# Engineering a nanobody against a NifU family protein

The target is a SUF system NifU family Fe-S cluster assembly protein from Candidatus Woesearchaeota, possibly one domain of it.

Target sequence: MEEIYKENIIDHYKNPRNKREMTSADVVSKEHNPLCGDEVTMYFKVDNGTITEVSFTGEGCAISQAAVSLLTDLIKGKKIEEIKKLPAETVLELLGIQISHTRIRCALLGLKTIHNGFRDR

Starting nanobody (VHH): DVQLVESGGGLVQPGGSLRLSCAASGRTFSNYAMGWFRQAPGKEREFVVAIGRSGLTLDAVSLEGRFTISRDNAKNTVYLQINSLRPEDTAVYYCASGGNILFFEYEIENAYDYWGQGTLVTVSS

Computed backbone of the complex, before any changes:
Amino acid sequence: MEEIYKENIIDHYKNPRNKREMTSADVVSKEHNPLCGDEVTMYFKVDNGTITEVSFTGEGCAISQAAVSLLTDLIKGKKIEEIKKLPAETVLELLGIQISHTRIRCALLGLKTIHNGFRDR
Amino acid sequence: DVQLVESGGGLVQPGGSLRLSCAASGRTFSNYAMGWFRQAPGKEREFVVAIGRSGLTLDAVSLEGRFTISRDNAKNTVYLQINSLRPEDTAVYYCASGGNILFFEYEIENAYDYWGQGTLVTVSS
Repeated sequence: MEEIYKENIIDHYKNPRNKREMTSADVVSKEHNPLCGDEVTMYFKVDNGTITEVSFTGEGCAISQAAVSLLTDLIKGKKIEEIKKLPAETVLELLGIQISHTRIRCALLGLKTIHNGFRDR
Repeated sequence: DVQLVESGGGLVQPGGSLRLSCAASGRTFSNYAMGWFRQAPGKEREFVVAIGRSGLTLDAVSLEGRFTISRDNAKNTVYLQINSLRPEDTAVYYCASGGNILFFEYEIENAYDYWGQGTLVTVSS
């Protein structure tokens, strides 16, 4: 059972969804994990409180990159109000494997990037 | 009508360990995030570690994993295990709780609604 989720993580790592720069983004947010050096930049277009486009760039381990890839698919078309309150458990459920304490910040780097990008909106 | 009461503070030797407890009364906090903060003499209060309702934890990176939180919902109590104590860990330790705290808000004091009076930990030099 965990093997299916590991294959999905490898797929999102090797074939990331929405991984590209966005030159005309309304919101750009960048975060890093100081423990391992992973970095993510996320780009958003927003219309009337709704995220209409989302993309990301960056480098990191398979878990961090796959989590961001999965997140970009999840949040496209969603309201900012909903995304600002997205719980960490949702991201962990998307990954579907047990994430160790030492890897939790890697797994949630994308979520941190989203929350910081919309904190004041 | 809601109280958080810390206990277990005291004098310890460097390199030692200590376990603090925080008992909640007045309501069940099983759906709340619970956190530990500390204030050393002459310093601002700082985040130590927190645990959410699902058991997900976040600790301060600067404390190098020496602080571990756990919760016992049946006893409405949270615990702080402190290992490899250093003189700079000398502080008053505060328990806090709040509802609807997002994971990356666990370290933000203003996210917490209820606070205990604190328990003093002194690490001898």

Residues are numbered sequentially along each chain, without an antibody numbering scheme. The site is largely helical and mixes nonpolar with charged side chains. From CDR2, the nanobody's Ser54 hydrogen-bonds to target Glu89, Leu56 rests on target Leu92 and Ile104, and Asp59 makes a backbone hydrogen bond with target Arg105. From CDR3, Leu102, Phe103 and Phe104 together cover target Lys85, Ala88, Leu108, Lys112 and His115. Framework Val61 meets target Leu35.

Every structure and every effect on binding described here comes from computation, not experiment. All swaps are in the nanobody, and each variant is built on and compared with the incumbent, the best design so far.

## p.Thr57Trp

This CDR2 swap is predicted to stabilize the complex greatly. Thr57 only grazes target His101, whereas Trp57 packs against it and makes a backbone hydrogen bond with it. The broad indole probably offers the histidine ring a surface that threonine cannot. The variant becomes the incumbent.

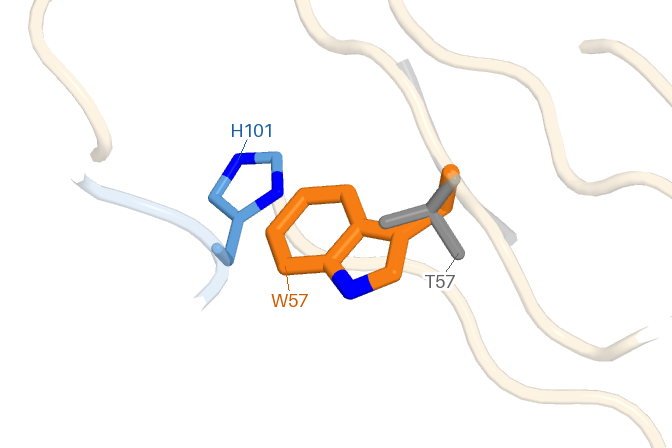
The p.Thr57Trp swap beside target His101, with the old side chain gray, the new one orange and the target blue. Throughout, dashed lines are the polar contacts of just the one model drawn; the text goes by what most predictions agree on, which may be fewer bonds.

## p.Leu58Ile + p.Leu102Asn + p.Phe104Leu

Together these swaps are predicted to destabilize the complex severely. Ile58, like the leucine before it, only skims the target. Polar Asn102 gives up packing on target Lys85, and Leu104 keeps target Lys112 and Leu111 and gains His115 but loses Leu108. Reduced nonpolar coverage by CDR3 is a plausible cause, though the effects cannot be separated.

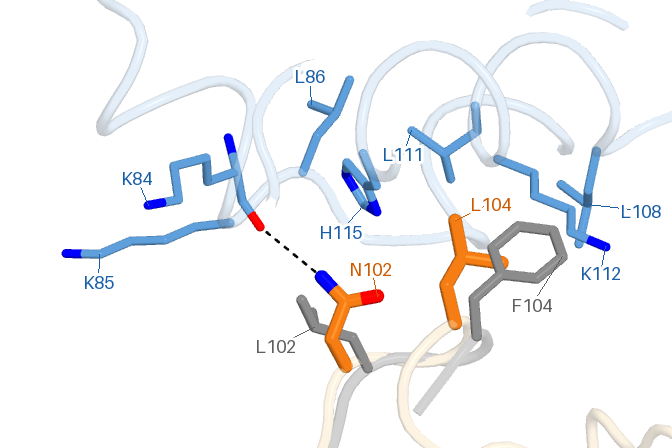
The p.Leu102Asn and p.Phe104Leu swaps near target Lys85, Leu108, Leu111, Lys112 and His115.

## p.Ser54Tyr + p.Leu56Ile + p.Phe103Tyr

Strong destabilization is predicted for this variant. Tyr54 still touches target Glu89 but lacks serine's hydrogen bond. Ile56 keeps target Leu92 and Ile104 and adds Glu89, while Tyr103 retains target Ala88, Ile104 and Leu108. Placing a hydroxyl on that nonpolar patch may be costly, but the contacts alone hardly explain so large a loss.

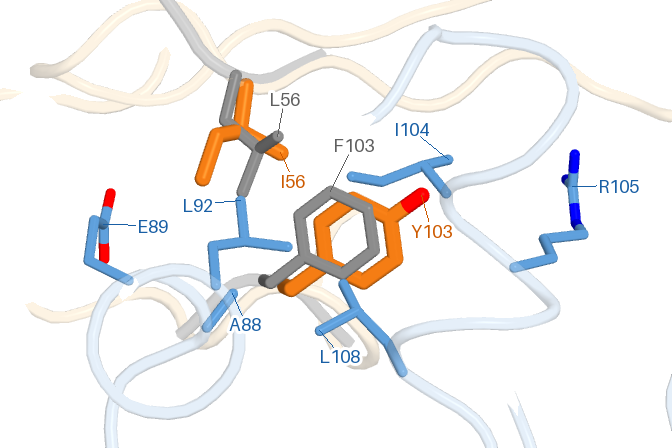
The p.Leu56Ile and p.Phe103Tyr swaps among target Ala88, Glu89, Leu92, Ile104 and Leu108.

## p.Asn110Gly

The predicted stability of the complex is essentially unchanged. Neither asparagine nor glycine at this CDR3 position makes lasting contact with the target, so removing the side chain leaves no obvious gap. The incumbent keeps Asn110.

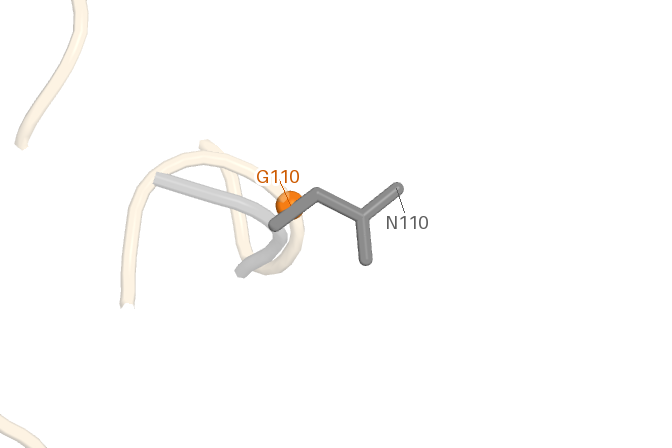
The p.Asn110Gly swap, with no target residue near enough to draw.

## p.Phe103Leu

Leucine here is predicted to destabilize the complex. Phe103 spans target Ala88, Ile104 and Leu108, while the smaller Leu103 no longer reaches Ile104. Both side chains are hydrophobic, which suggests that the patch needs the reach and shape of the ring as well.

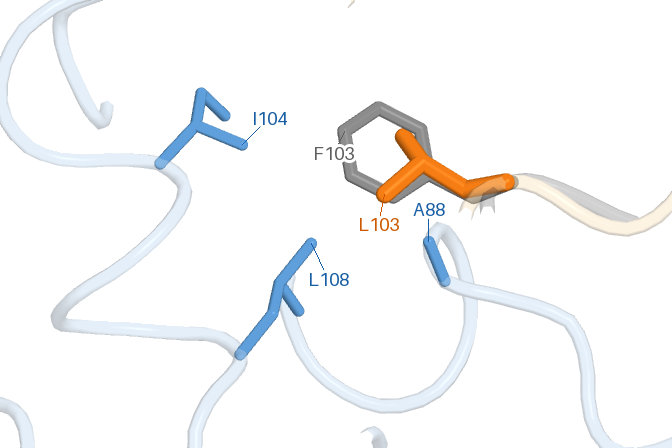
The p.Phe103Leu swap against target Ala88, Ile104 and Leu108.

## p.Leu58Ile

On its own, this swap is predicted to destabilize the complex. Leu58 just brushes target His101 and Arg105, and Ile58 actually packs on Arg105, so the contacts do not account for the result. The swap may also have contributed to the earlier loss alongside Asn102 and Leu104.

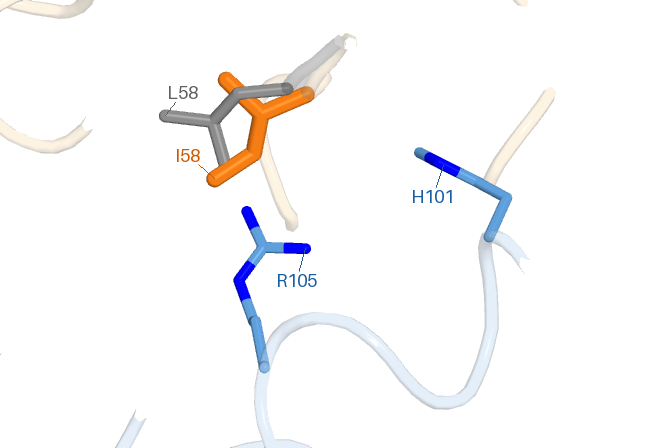
The p.Leu58Ile swap next to target His101 and Arg105.

## p.Leu102Glu + p.Phe103Tyr + p.Phe104Glu

The complex is predicted to be far less stable with these swaps. Glu102 has no persistent contact, and Tyr103 loses target Ala88. Glu104 hydrogen-bonds to target His115 but abandons Leu108, Leu111 and Lys112, and the nanobody's Leu56 also leaves target Leu92. The nearby lysines might seem to invite acidic partners, yet no salt bridge forms. Their hydrocarbon stems appear to serve as packing surfaces instead.

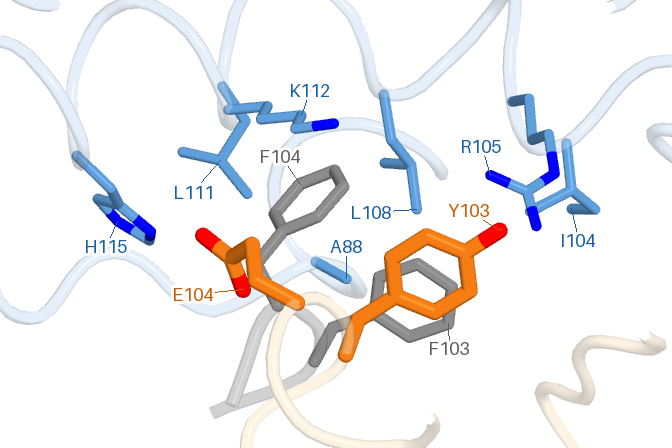
The p.Phe103Tyr and p.Phe104Glu swaps near target Ala88, Ile104, Leu108, Leu111, Lys112 and His115.

## p.Ser54Thr + p.Leu58Gly + p.Phe103Val

This combination is predicted to destabilize the complex sharply. The model finds no reliable binding arrangement, so new contacts cannot be described. Valine is even shorter than the leucine tried at 103, and glycine may loosen CDR2, but neither explanation is tested separately.

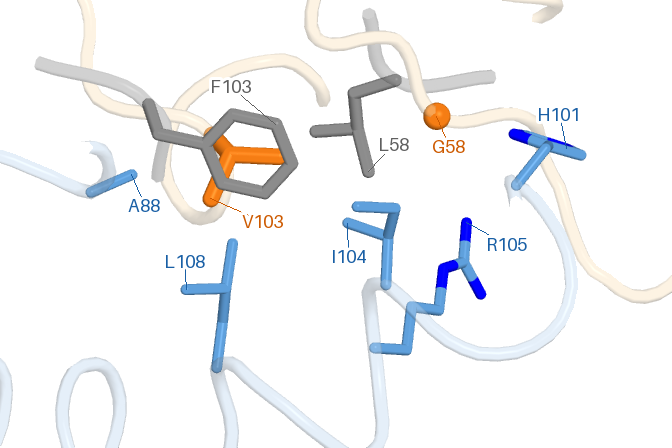
The p.Leu58Gly and p.Phe103Val swaps with target Ala88, His101, Ile104, Arg105 and Leu108.

## p.Ser54Tyr

Alone, this swap is predicted to leave stability about where it was. Tyr54 packs on target Glu89 without the hydrogen bond, which therefore seems dispensable. The earlier loss with Ile56 and Tyr103 more likely reflects those swaps or the combination. Ser54 stays.

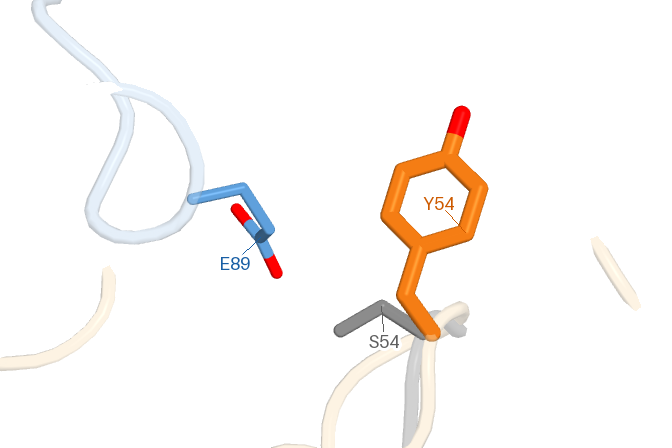
The p.Ser54Tyr swap beside target Glu89.

## p.Leu58Trp

Tryptophan at 58 is predicted to destabilize the complex greatly. It replaces a marginal contact with packing on target Ile104 and Arg105, but CDR3 pays a price. The nanobody's Phe103 loses target Ile104, and its Phe104 trades target Leu108 for His115. The indole seems to compete for surface that CDR3 already uses well.

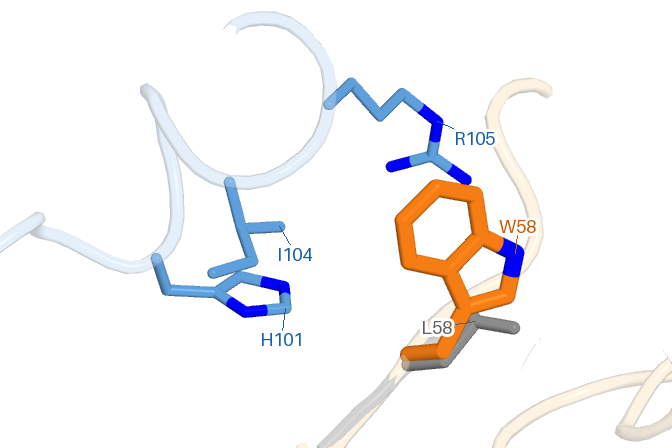
The p.Leu58Trp swap among target His101, Ile104 and Arg105.

## p.Leu56Ile + p.Leu58Asp + p.Phe104Asn

These swaps are predicted to destabilize the complex. Ile56 adds target Ala88 and Glu89, and Asp58 forms a salt bridge with target Arg105. Asn104, however, leaves target Leu108, Leu111 and Lys112 to touch His115 and hydrogen-bond to Asn116. The nanobody also loses Asp59's hydrogen bond to target His101 and Phe103's contact with target Ala88. The new contacts apparently fail to repay these losses.

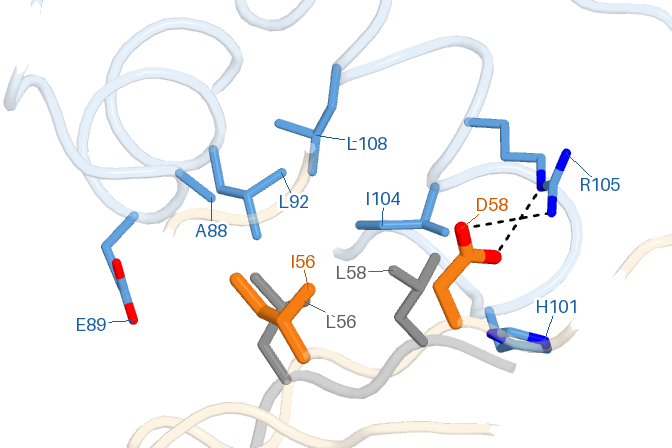
The p.Leu56Ile and p.Leu58Asp swaps near target Ala88, Glu89, Leu92, Ile104 and Arg105.

## p.Glu105Asp

Shortening this CDR3 side chain is predicted to stabilize the complex. Glu105 has no consistent partner, whereas Asp105 forms a salt bridge with target Arg119, a loop residue. The charge is the same, so the gain probably comes from holding the carboxylate in a better position with less flexibility. This variant, carrying Trp57 and Asp105, is the new incumbent.

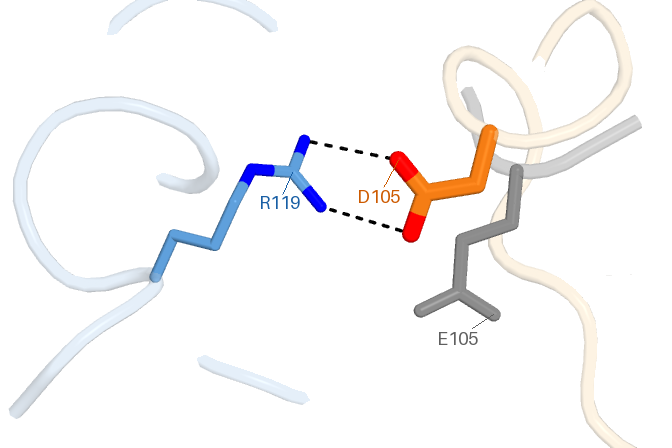
The p.Glu105Asp swap beside target Arg119.

## p.Leu58Met + p.Asp59Leu + p.Leu102Phe

The prediction is a large destabilization of the complex. Met58 packs on target Arg105, as Leu58 does in the current incumbent. Leu59 preserves the backbone hydrogen bond with Arg105 but loses aspartate's bond to target His101. Phe102 keeps target His115 while moving from Lys85 to Leu111 and Lys112, and Phe103 loses target Ala88. Either the missing bond or the shifted packing could be responsible.

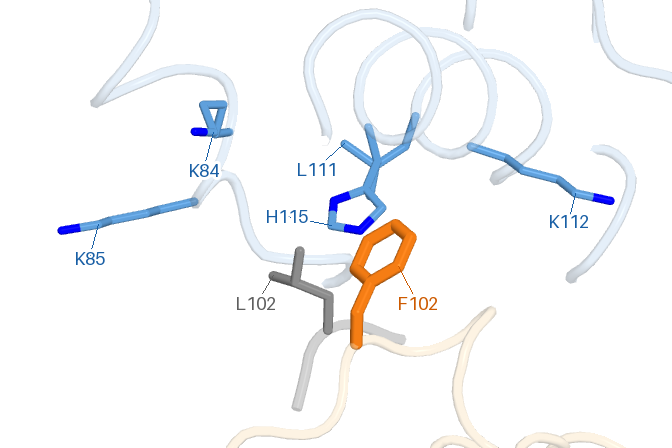
The p.Leu102Phe swap among target Lys84, Lys85, Leu111, Lys112 and His115.

## p.Asn100Asp + p.Phe104Trp + p.Asn110Gly

This set is predicted to stabilize the complex. Trp104 retains phenylalanine's contacts with target Leu108 and Lys112, adds Arg105 and Leu111, and hydrogen-bonds to the Leu108 backbone, as an indole NH can and a phenyl ring cannot. The nanobody's Leu58 loses its packing on target Arg105.

Positions 100 and 110 make no sustained target contact before or after, and Gly110 alone was neutral. Trp104 is thus the likeliest contributor, although it is never isolated and Asp100 could act indirectly. All three swaps join the incumbent.

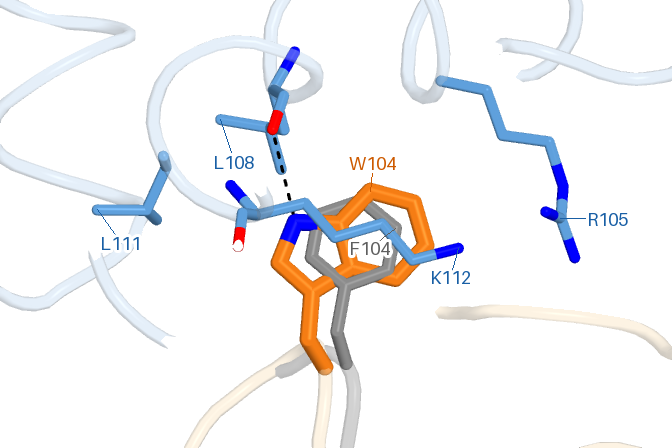
The p.Phe104Trp swap against target Arg105, Leu108, Leu111 and Lys112.

## p.Ile108Tyr

No appreciable change in stability is predicted. The nanobody's Ile108 lies at the fringe of target Arg119, and Tyr108 makes no regular contact at all. An aromatic ring seems to add little without a surface to rest on, and the incumbent keeps isoleucine.

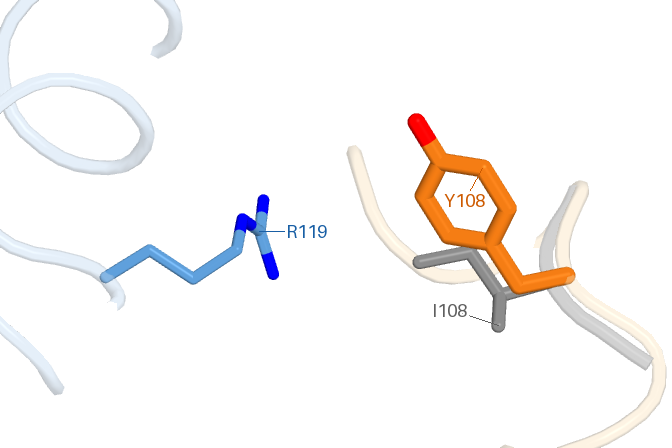
The p.Ile108Tyr swap near target Arg119.

## p.Leu102Trp

Enlarging this side chain is predicted to destabilize the complex. Trp102 packs on target Lys85 and His115 just as Leu102 does, so the contacts offer no clear reason. Leucine may simply fit this space better, which would agree with the losses in combinations containing asparagine, glutamate or phenylalanine here.

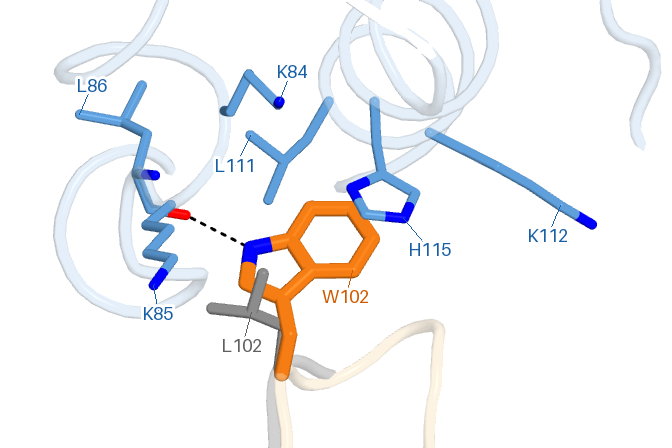
The p.Leu102Trp swap with target Lys85, Leu111, Lys112 and His115.

## p.Ser54Lys + p.Phe103Trp + p.Asp105Glu

These swaps are predicted to destabilize the complex drastically. No dependable docking geometry emerges, so the new contacts are unknown. Glu105 reverses a favorable swap, and Trp103 may fit poorly on target Ala88, Ile104 and Leu108. Any attraction between Lys54 and target Glu89 is not enough to rescue the variant.

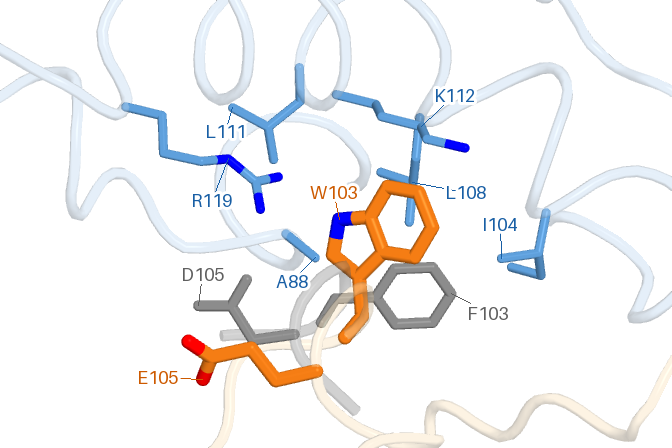
The p.Phe103Trp and p.Asp105Glu swaps near target Ala88, Ile104, Leu108 and Arg119.

## p.Trp57Thr

Restoring threonine is predicted to destabilize the complex. Thr57 hydrogen-bonds to target His101 but does not pack against it, and the nanobody's Asp59 loses its own bond to that histidine. This supports the inference that Trp57 both covers His101 and helps position its neighbor. Trp57 is retained.

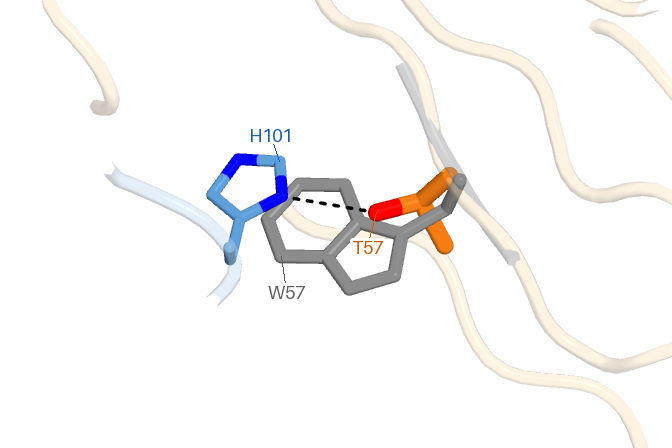
The p.Trp57Thr swap beside target His101.

## The resulting design

The best design carries p.Thr57Trp + p.Asn100Asp + p.Phe104Trp + p.Glu105Asp + p.Asn110Gly. Its interface is modelled with confidence, and its complex is predicted to be far more stable than the starting one.

Final nanobody: DVQLVESGGGLVQPGGSLRLSCAASGRTFSNYAMGWFRQAPGKEREFVVAIGRSGLWLDAVSLEGRFTISRDNAKNTVYLQINSLRPEDTAVYYCASGGDILFWDYEIEGAYDYWGQGTLVTVSS

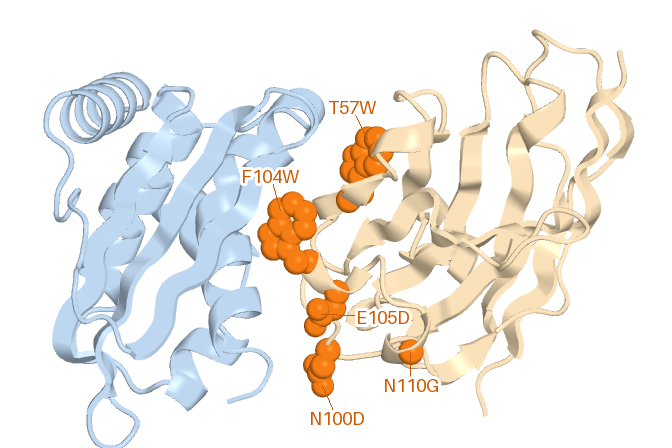
The whole final complex, with the target pale blue, the nanobody pale orange and the side chains that differ from the start as orange spheres.

## What this target wants from a binder

The predictions favor a well-fitted hydrophobic CDR3. This means leucine at 102 against target Lys85 and His115, phenylalanine at 103 across target Ala88, Ile104 and Leu108, and a large aromatic at 104 over target Leu108, Leu111 and Lys112. Tryptophan is the leading choice at 104, though its evidence comes from a combined variant. Beside this cluster, aspartate at 105 is favored over glutamate as a partner for target Arg119.

In CDR2, the predictions favor tryptophan at 57 against target His101. The best design also keeps Leu56 on target Leu92 and Ile104, and Asp59 bonded to target His101 and Arg105. Nanobody positions 54, 108 and 110 tolerate the single swaps tried.

The changes to avoid are shrinking Phe103, enlarging Leu102 and replacing Leu58, especially with tryptophan. Every combination that places a polar or charged side chain at 102 or 104 also fares worse. On this surface, a new contact appears to help only when the existing hydrophobic packing survives.